# Design review: a minibinder against a Trinickia dinghuensis surface-adhesin protein E-like domain

The target is a surface-adhesin protein E-like domain-containing protein from Trinickia dinghuensis, possibly just one domain of it.

Target sequence: MCASREAVRILQVLRNLLVMMAVITSTSRAYGADWLLAYKDRDGQTDYDRATMVRTGSIVKVWTRTDFMPPKRVAGFRELIGRMVTREIVDCSSRTPATGQETLFDGHLQAVFTWDGDPVFREVSPDSNGAALVMLMCD

Starting binder, 68 residues: DEDERELDRLARRFIDAARRYQSRRRGSSSAEAAELRRAMDEYSRAAEKLGDTDSAFFSIFQQAKENA

Structure prediction before any mutation:
């Protein structure tokens, strides 16, 4: 009888640990969850979110996140800019990107500016970050 | 530097014009669109003069240019 009471306590602890692990995993996925490296440059690193990437015919829609390392001075802002999050749309038939929403964050990840314009597909220079995104999404 | 301070002023004007245009987008007047275009053109000219065309604004600037 004493052994069964101790076994129940052990099982309850294990169950609670498993629930805590599941909650931690769920909250990680709630933050856009599957950031993969797109490219690095002198200013920092850009990732894309594979979990929310959508392909419809020749159109690929994806969120990108650029972390500036260190945070970067940008004209017109008092704050240093630490992160930029963009909605990118790539047309693989024309190999052109378009940007939808773009949000700039300071070094404490507080949003300081959001542009939510109509996406416009544009030609990009060879060896540009835009060309790298097109290659990554379309090839 | 006076040129860099002027660039900051023009970037601020561009940001403020973009905020006004977006806040009234469904009811924006032609005057708000024209101010955004003017602010964008002046910023772009100043940035080219200083060789500062590689900024976090590039995608915002391109979208604003095509919308205005």
């Amino acid at each position: 009888m004493c052994a069964s009471r101790e076994a129940v306590r052990i099982l309850q602890v294990l169950r609670n640990l498993l629930v805590m692990m599941a909650v931690i995993t769920s909250t990680s996925r709630a933050y856009g969850a599957d950031w993969l490296l797109a490219y690095k440059d002198r200013d920092g690193q850009t990732d894309y979110d594979r979990a929310t990437m959508v392909r419809t015919g020749s159109i690929v829609k994806v969120w990108t996140r650029t972390d500036f390392m260190p945070p970067k001075r940008v004209a017109g802002f008092r704050e240093l800019i630490g992160r930029m999050v963009t909605r990118e749309i790539v047309d693989c038939s024309s190999r052109t990107p378009a940007t939808g929403q773009e949000t700039l964050f300071d070094g404490h990840l507080q949003a300081v500016f959001t542009w939510d314009g109509d996406p416009v597909f544009r030609e990009v220079s060879p060896d540009s970050n835009g060309a790298a995104l097109v290659m990554l999404m379309c090839d | 530097d006076e040129d860099e301070r002027e660039l900051d002023r023009l970037a601020r004007r561009f940001i403020d014009a973009a905020r006004r245009y977006q806040s009234r987008r469904r009811g924006s007047s032609s005057a708000e669109a024209a101010e955004l275009r003017r602010a964008m053109d002046e910023y772009s000219r100043a940035a080219e003069k200083l060789g500062d065309t590689d900024s976090a604004f590039f995608s915002i600037f391109q979208q604003a240019k095509e919308n205005a």

The site combines target strands carrying Thr99, Glu102, Phe113 and Trp115 with loops, including Arg73 to Phe77. Binder helix 1 reaches from that loop to Phe113 and Trp115, helix 3 meets the same aromatic pair along with Thr99 and Glu102, and helix 2 makes little contact. All structures here are computed, and every binding outcome is a prediction drawn from them rather than a measurement.

## Arg26Lys, Ala56Ile and Gln62Glu

Binder loop residue Arg26 has no stable contact. In helix 3, Ala56 grazes target Met84, Glu102 and Leu104, and Gln62 brushes target Arg122. Our model estimates that these substitutions boost binding, and all are carried forward.

Ile56 rests against target Val74, Met84 and Leu104, while Lys26 and Glu62 make only glancing contacts. Filling that hydrophobic patch is the likeliest reason, though this variant does not isolate it.

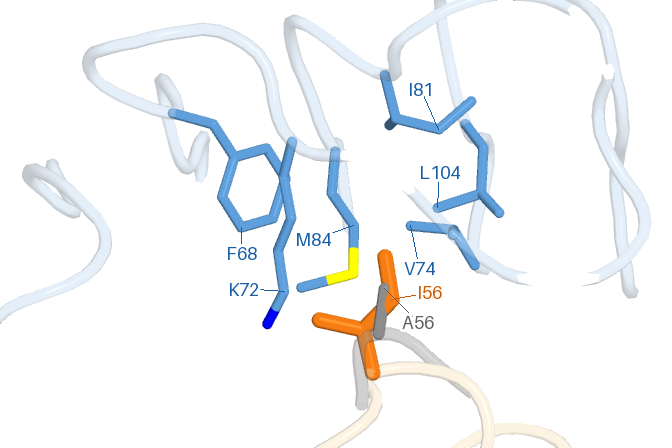
Ala56Ile, with the old side chain in gray, the new in orange, and target residues including Val74, Met84 and Leu104 in blue. These views use one predicted model apiece and draw its polar contacts as dashes; the description keeps to bonds found in a majority of the models.

## Ala18Tyr, Phe57Tyr and Ala64Arg

Ala18 in helix 1 touches target Trp115. In helix 3, Phe57 lies against target Val74 and Phe77, and Ala64 has no lasting contact. The bottom line is poorer predicted binding, so none is kept.

Tyr18 and Tyr57 gain hydrogen bonds to the target backbone, and Arg64 reaches Trp115. However, position 57 loses target Phe77, and binder Gln22 and Ile60 each lose aromatic packing. The added bulk may displace useful neighbors.

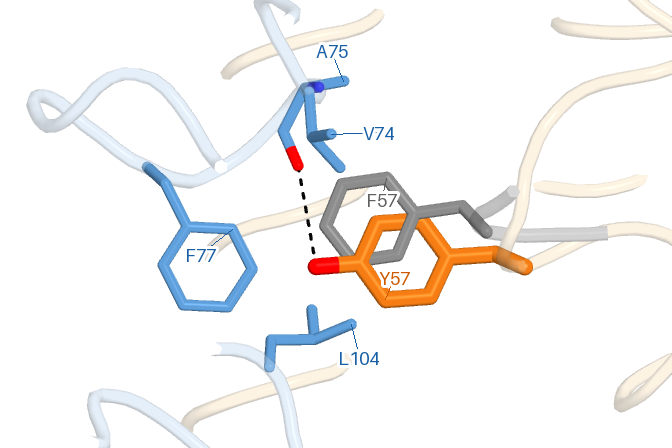
Phe57Tyr beside target Val74, Ala75, Phe77 and Leu104.

## Ala18Gly, Arg19Pro and Tyr43Phe

Ala18 touches target Trp115, while Arg19 contacts target Phe113 and hydrogen-bonds to the Val112 backbone. Tyr43 in helix 2 skims target Ala75. For this variant, predicted affinity falls relative to the best design so far, which stays in place.

Gly18 hardly reaches Trp115, and neither Pro19 nor Phe43 holds a contact. Glycine and proline may also destabilize helix 1.

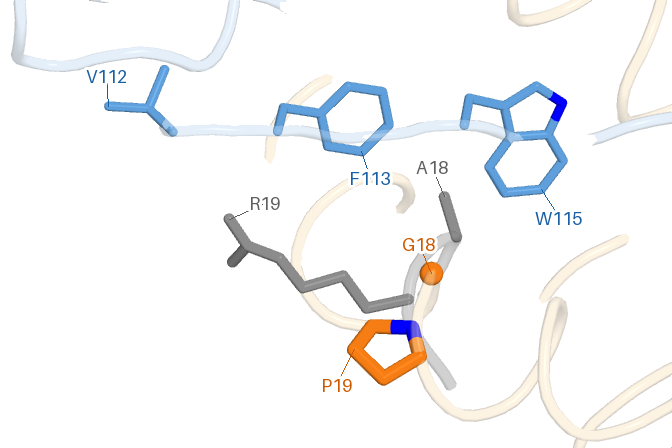
Arg19Pro and Ala18Gly beside target Val112, Phe113 and Trp115.

## Ala18Val

Binder Ala18, against target Trp115, changes alone. Our model estimates that binding is about the same, and alanine stays.

Val18 reaches target Phe113 as well as Trp115. The position appears to accept a slightly larger nonpolar side chain without profiting from it.

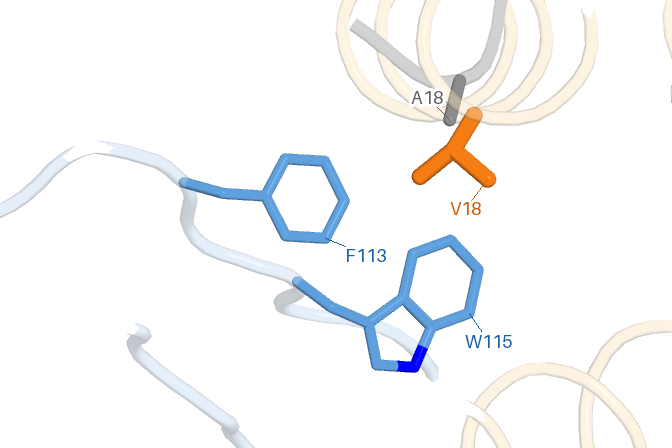
Ala18Val beside target Phe113 and Trp115.

## Arg12Glu, Ile60Pro and Ala64Val

Arg12 in helix 1 touches target Gly76, Ile60 in helix 3 sits on target Phe113 and Trp115, and Ala64 has no stable partner. The net prediction is poorer binding, and the set is dropped.

The binder shifts. Its Glu12 and Asp8 form salt bridges with target Arg78, but Asp8 gives up target Arg73. Pro60 retains only Trp115, and Val64 gains nothing. Proline, lacking a backbone amide hydrogen, plausibly distorts helix 3.

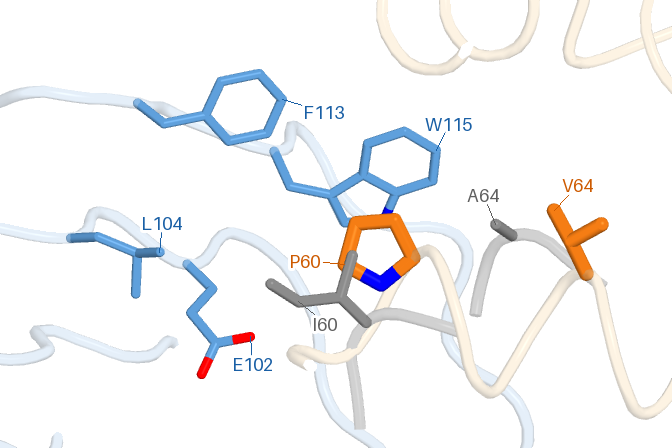
Ile60Pro and Ala64Val with target Glu102, Leu104, Phe113 and Trp115.

## Ala18Leu and Ile56Pro

Ala18 meets target Trp115, and Ile56 covers target Val74, Met84 and Leu104. Computed affinity falls against the best design so far, so neither substitution is kept.

Leu18 adds target Phe113, but Pro56 holds only Met84. Lost hydrophobic coverage may outweigh the gain.

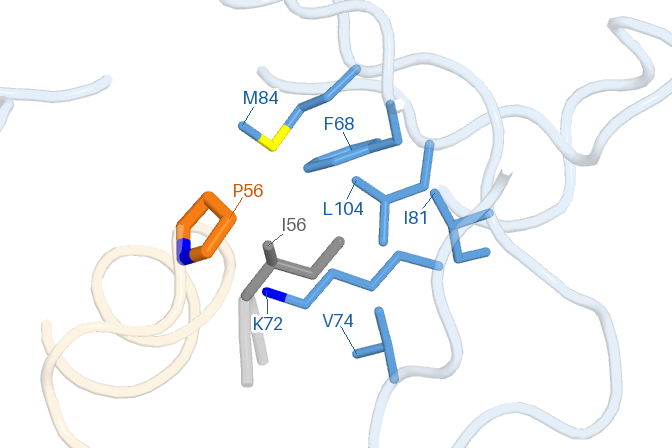
Ile56Pro with target residues including Val74, Met84 and Leu104.

## Tyr43Asp

Tyr43 in helix 2 only brushes target Ala75. Our model estimates that Tyr43Asp diminishes binding, and tyrosine stays.

Asp43 makes no stable contact. Binder Phe57 loses target Val74, while binder Met40 gains target Trp115. The effect may be indirect: replacing a large ring with a small charged group could alter how the helices sit together.

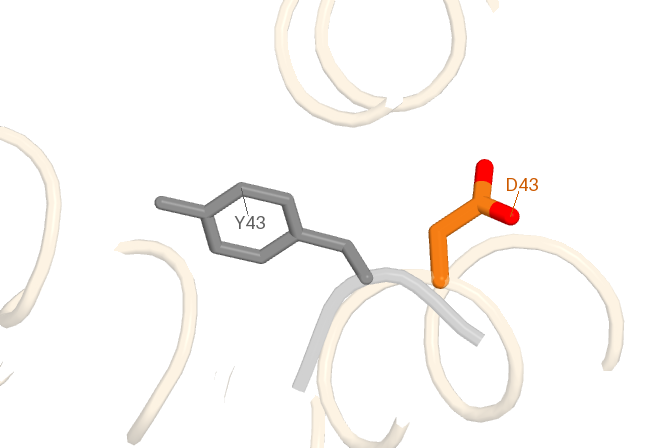
Tyr43Asp, with the old binder laid onto the new pose and no target residue near enough to draw.

## Ile15Leu and Asn67Asp

Ile15 in helix 1 nestles against target Gly76, Phe77 and Phe113, while Asn67, late in helix 3, has no regular contact. The bottom line is improved predicted binding, and both substitutions are carried forward.

Leu15 has the same partners, Asp67 still has none, and binder Arg19 loses its hydrogen bond to target Val112. These contacts do not explain the gain.

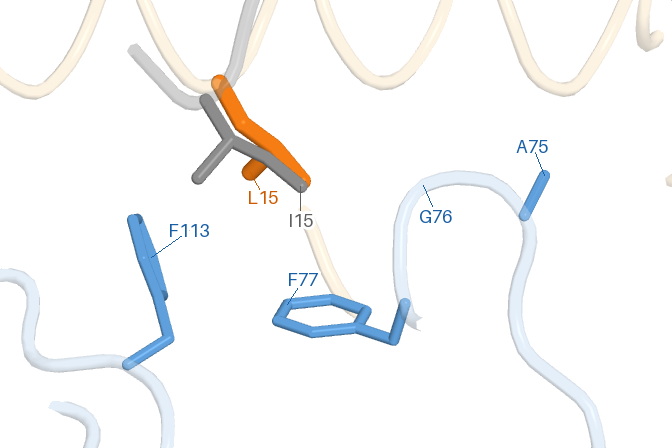
Ile15Leu beside target Ala75, Gly76, Phe77 and Phe113.

## Leu7Arg, Leu15Gln and Phe57Pro

Leu7 in helix 1 touches target Ala75, Leu15 meets target Gly76, Phe77 and Phe113, and Phe57 covers target Val74 and Phe77. Predicted affinity falls relative to the best design so far, and the variant is set aside.

The pose moves, with Arg7 close to the like charge of target Arg73. Gln15 stays on both phenylalanines and hydrogen-bonds to the Gly76 backbone, but Pro57 loses contact. Repulsion, reduced nonpolar packing and a helical proline could each contribute.

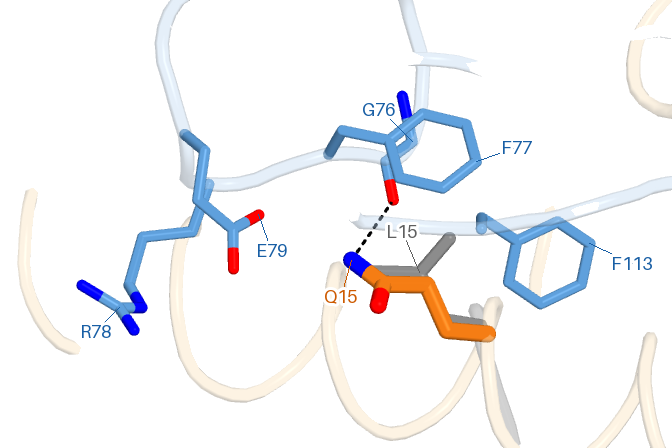
Leu15Gln near target Gly76, Phe77 and Phe113, with the old binder laid onto the new pose.

## Ala18Met and Ser59Asn

Ala18 contacts target Trp115. Ser59 in helix 3 touches target Thr99 and hydrogen-bonds to Glu102. Our model estimates that the pair weakens binding, so it is not adopted.

Met18 adds target Phe113. Asn59 hydrogen-bonds to target Thr99 and Arg122 instead of Glu102, and binder Glu62 loses target Val120. Taking a partner from the Glu102 carboxylate may be costly, as may the bulk at position 18.

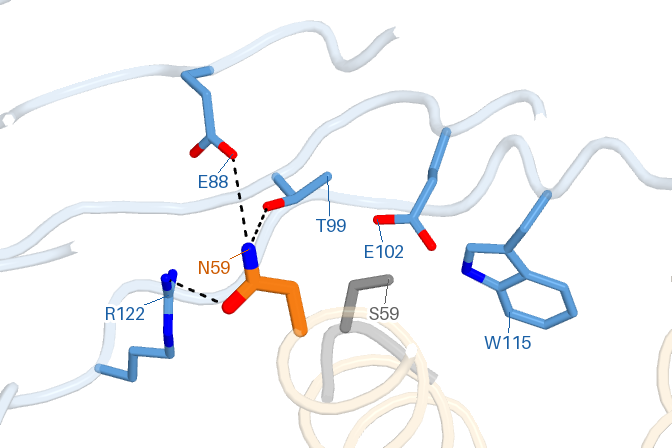
Ser59Asn with target residues including Thr99, Glu102 and Arg122.

## Arg19Lys and Ile60Ser

Arg19 leans on target Phe113, and Ile60 on both Phe113 and Trp115. The overall prediction is far poorer binding, and both substitutions are discarded.

Lys19 keeps its contact. Ser60 hydrogen-bonds to target Glu102 and touches Trp115 but loses Phe113, and binder Asp54 loses its salt bridge to target Lys72. A hydrogen bond probably cannot replace nonpolar bulk at position 60.

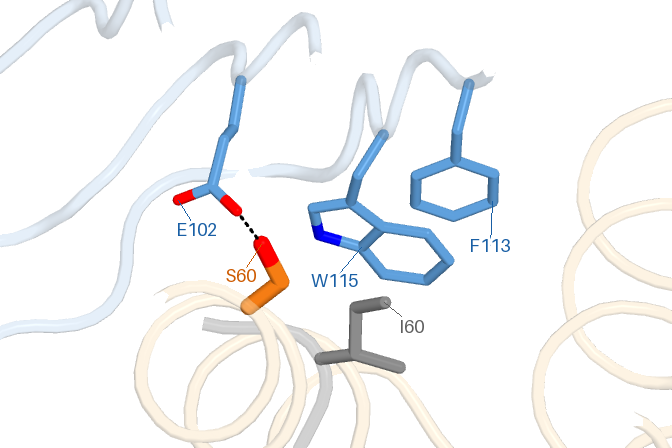
Ile60Ser beside target Glu102, Phe113 and Trp115.

## Thr53Leu

Thr53, in the binder loop before helix 3, has no persistent target contact. For this variant, predicted affinity rises over the best design so far, and Leu53 is carried forward.

Leucine makes no stable contact either, although binder Glu62 replaces binder Phe58 against target Arg122. The contacts leave the gain unexplained; an effect on loop shape is one possibility.

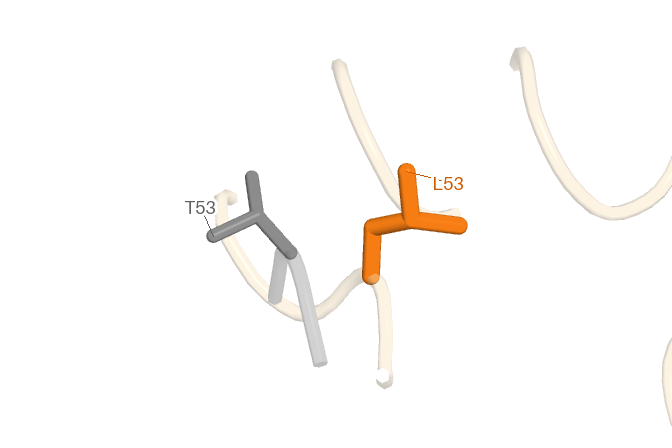
Thr53Leu, with no target residue near enough to draw.

## Ser59Asn, Ile60Tyr and Asp67Asn

Ser59 touches target Thr99 and hydrogen-bonds to Glu102, Ile60 sits on target Phe113 and Trp115, and Asp67 has no firm partner. Our model estimates that the combination boosts binding, and it is carried forward whole.

Tyr60 keeps the aromatic contacts and hydrogen-bonds to Glu102, while Asn59 stays against Thr99. The restored Asn67 bonds to the target Asp118 backbone, and binder Gln63 gains hydrogen bonds to target Thr99 and Trp115. Tyrosine may supply both the bulk that Ser60 lacks and the Glu102 bond that Asn59 gives up, which could explain why Asn59 fares differently here than with Met18.

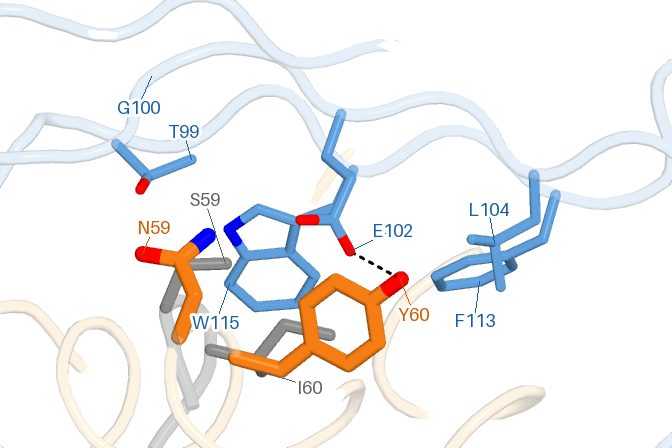
Ile60Tyr and Ser59Asn with target residues including Thr99, Glu102, Phe113 and Trp115.

## Gln22Tyr, Phe57Ile and Gln63Tyr

Gln22 in helix 1 hydrogen-bonds to the target backbone at Thr114 and Asp116, and Gln63 in helix 3 does so at Thr99 and Asp118. Both contact target Trp115, while Phe57 touches target Val74. The bottom line is far poorer predicted binding, and nothing is kept.

The binder cannot be placed reliably, so its new contacts are unknown. Tyrosines probably cannot reproduce the bonds of the glutamine amides, though Ile57 may share the blame.

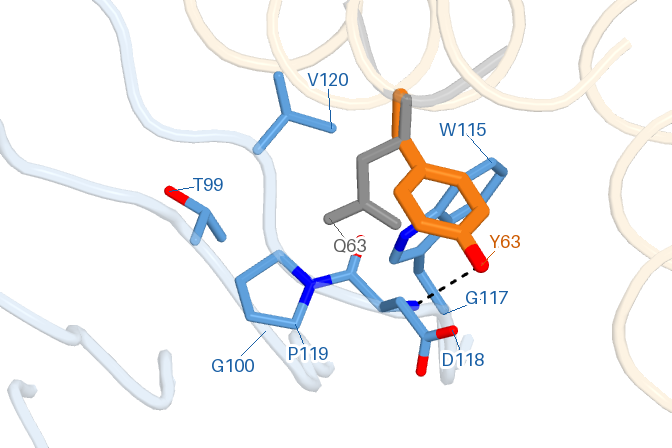
Gln63Tyr with target residues including Thr99, Trp115, Gly117 and Asp118.

## Arg12Tyr, Ile56Thr and Ala64Ser

Arg12 grazes target Gly76, Ile56 now rests on target Phe68 and Leu104, and Ala64 brushes target Trp115. Predicted affinity falls steeply from the best design so far, which is retained.

No trustworthy pose emerges. A smaller, polar threonine plausibly suits the hydrophobic patch poorly, but its effect cannot be separated from the others.

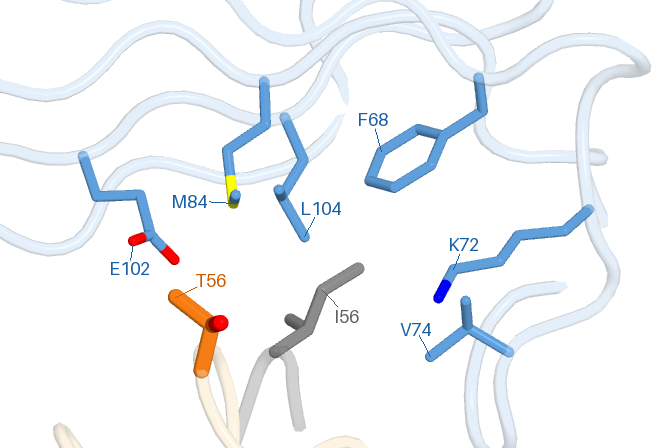
Ile56Thr near target Phe68, Met84 and Leu104, with the variant laid onto the earlier design's pose.

## Asp8Gln, Glu62Tyr and Glu66Tyr

Asp8 in helix 1 hydrogen-bonds to the target Gly76 backbone. In helix 3, Glu62 skims target Val120 and Glu66 lies against it. Our model estimates that these substitutions greatly diminish binding, and they are dropped.

The modeled pose is too uncertain to explain the loss. Each substitution removes a negative charge, so electrostatics could matter alongside the added bulk.

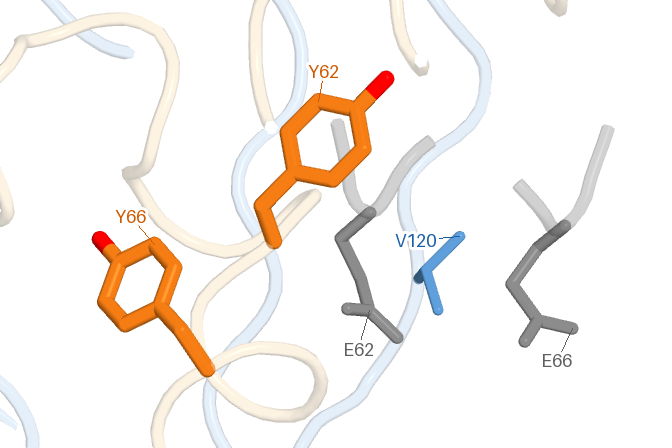
Glu66Tyr and Glu62Tyr near target Val120, with the variant laid onto the earlier design's pose.

## The resulting design and what the target wants

The best design overall carries Ile15Leu, Arg26Lys, Thr53Leu, Ala56Ile, Ser59Asn, Ile60Tyr and Gln62Glu. It is predicted to bind far better than the start, with a confidently modeled interface.

Final sequence: DEDERELDRLARRFLDAARRYQSRRKGSSSAEAAELRRAMDEYSRAAEKLGDLDSIFFNYFEQAKENA

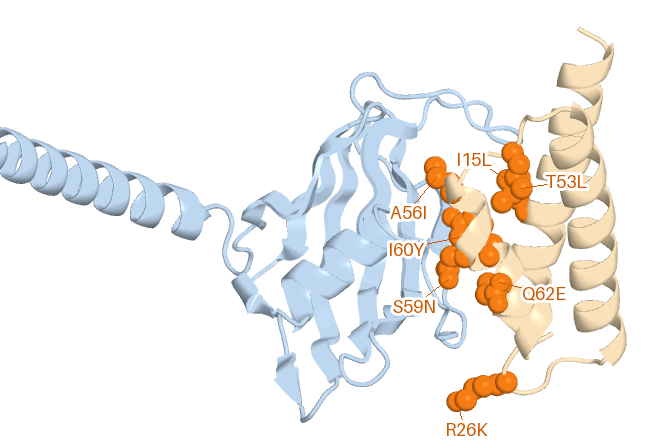
The whole final complex, with the target pale blue, the binder pale orange and side chains that differ from the start as orange spheres.

The predictions favor nonpolar coverage of the target's hydrophobic surfaces: binder Leu15 on target Phe77 and Phe113, Ile56 on target Phe68 and Leu104, and Phe57 on target Val74. At binder position 60 they favor a large side chain over target Phe113 and Trp115, with tyrosine also reaching Glu102. Alanine or valine suffices at position 18.

Around that core, the favored design hydrogen-bonds to the target backbone through Asp8, Gln22, Gln63 and Asn67, and pairs binder Arg25 and Asp54 with target Asp118 and Lys72, respectively. Single substitutions also favor tyrosine over aspartate at binder position 43 and leucine over threonine at 53, despite little direct contact.

The predictions disfavor proline in the contacting helices, small polar residues at positions 56 and 60, a positive charge beside target Arg73, and tyrosine in place of Gln22, Gln63, Glu62 or Glu66. These cautions come from combined substitutions, so each remains an inference.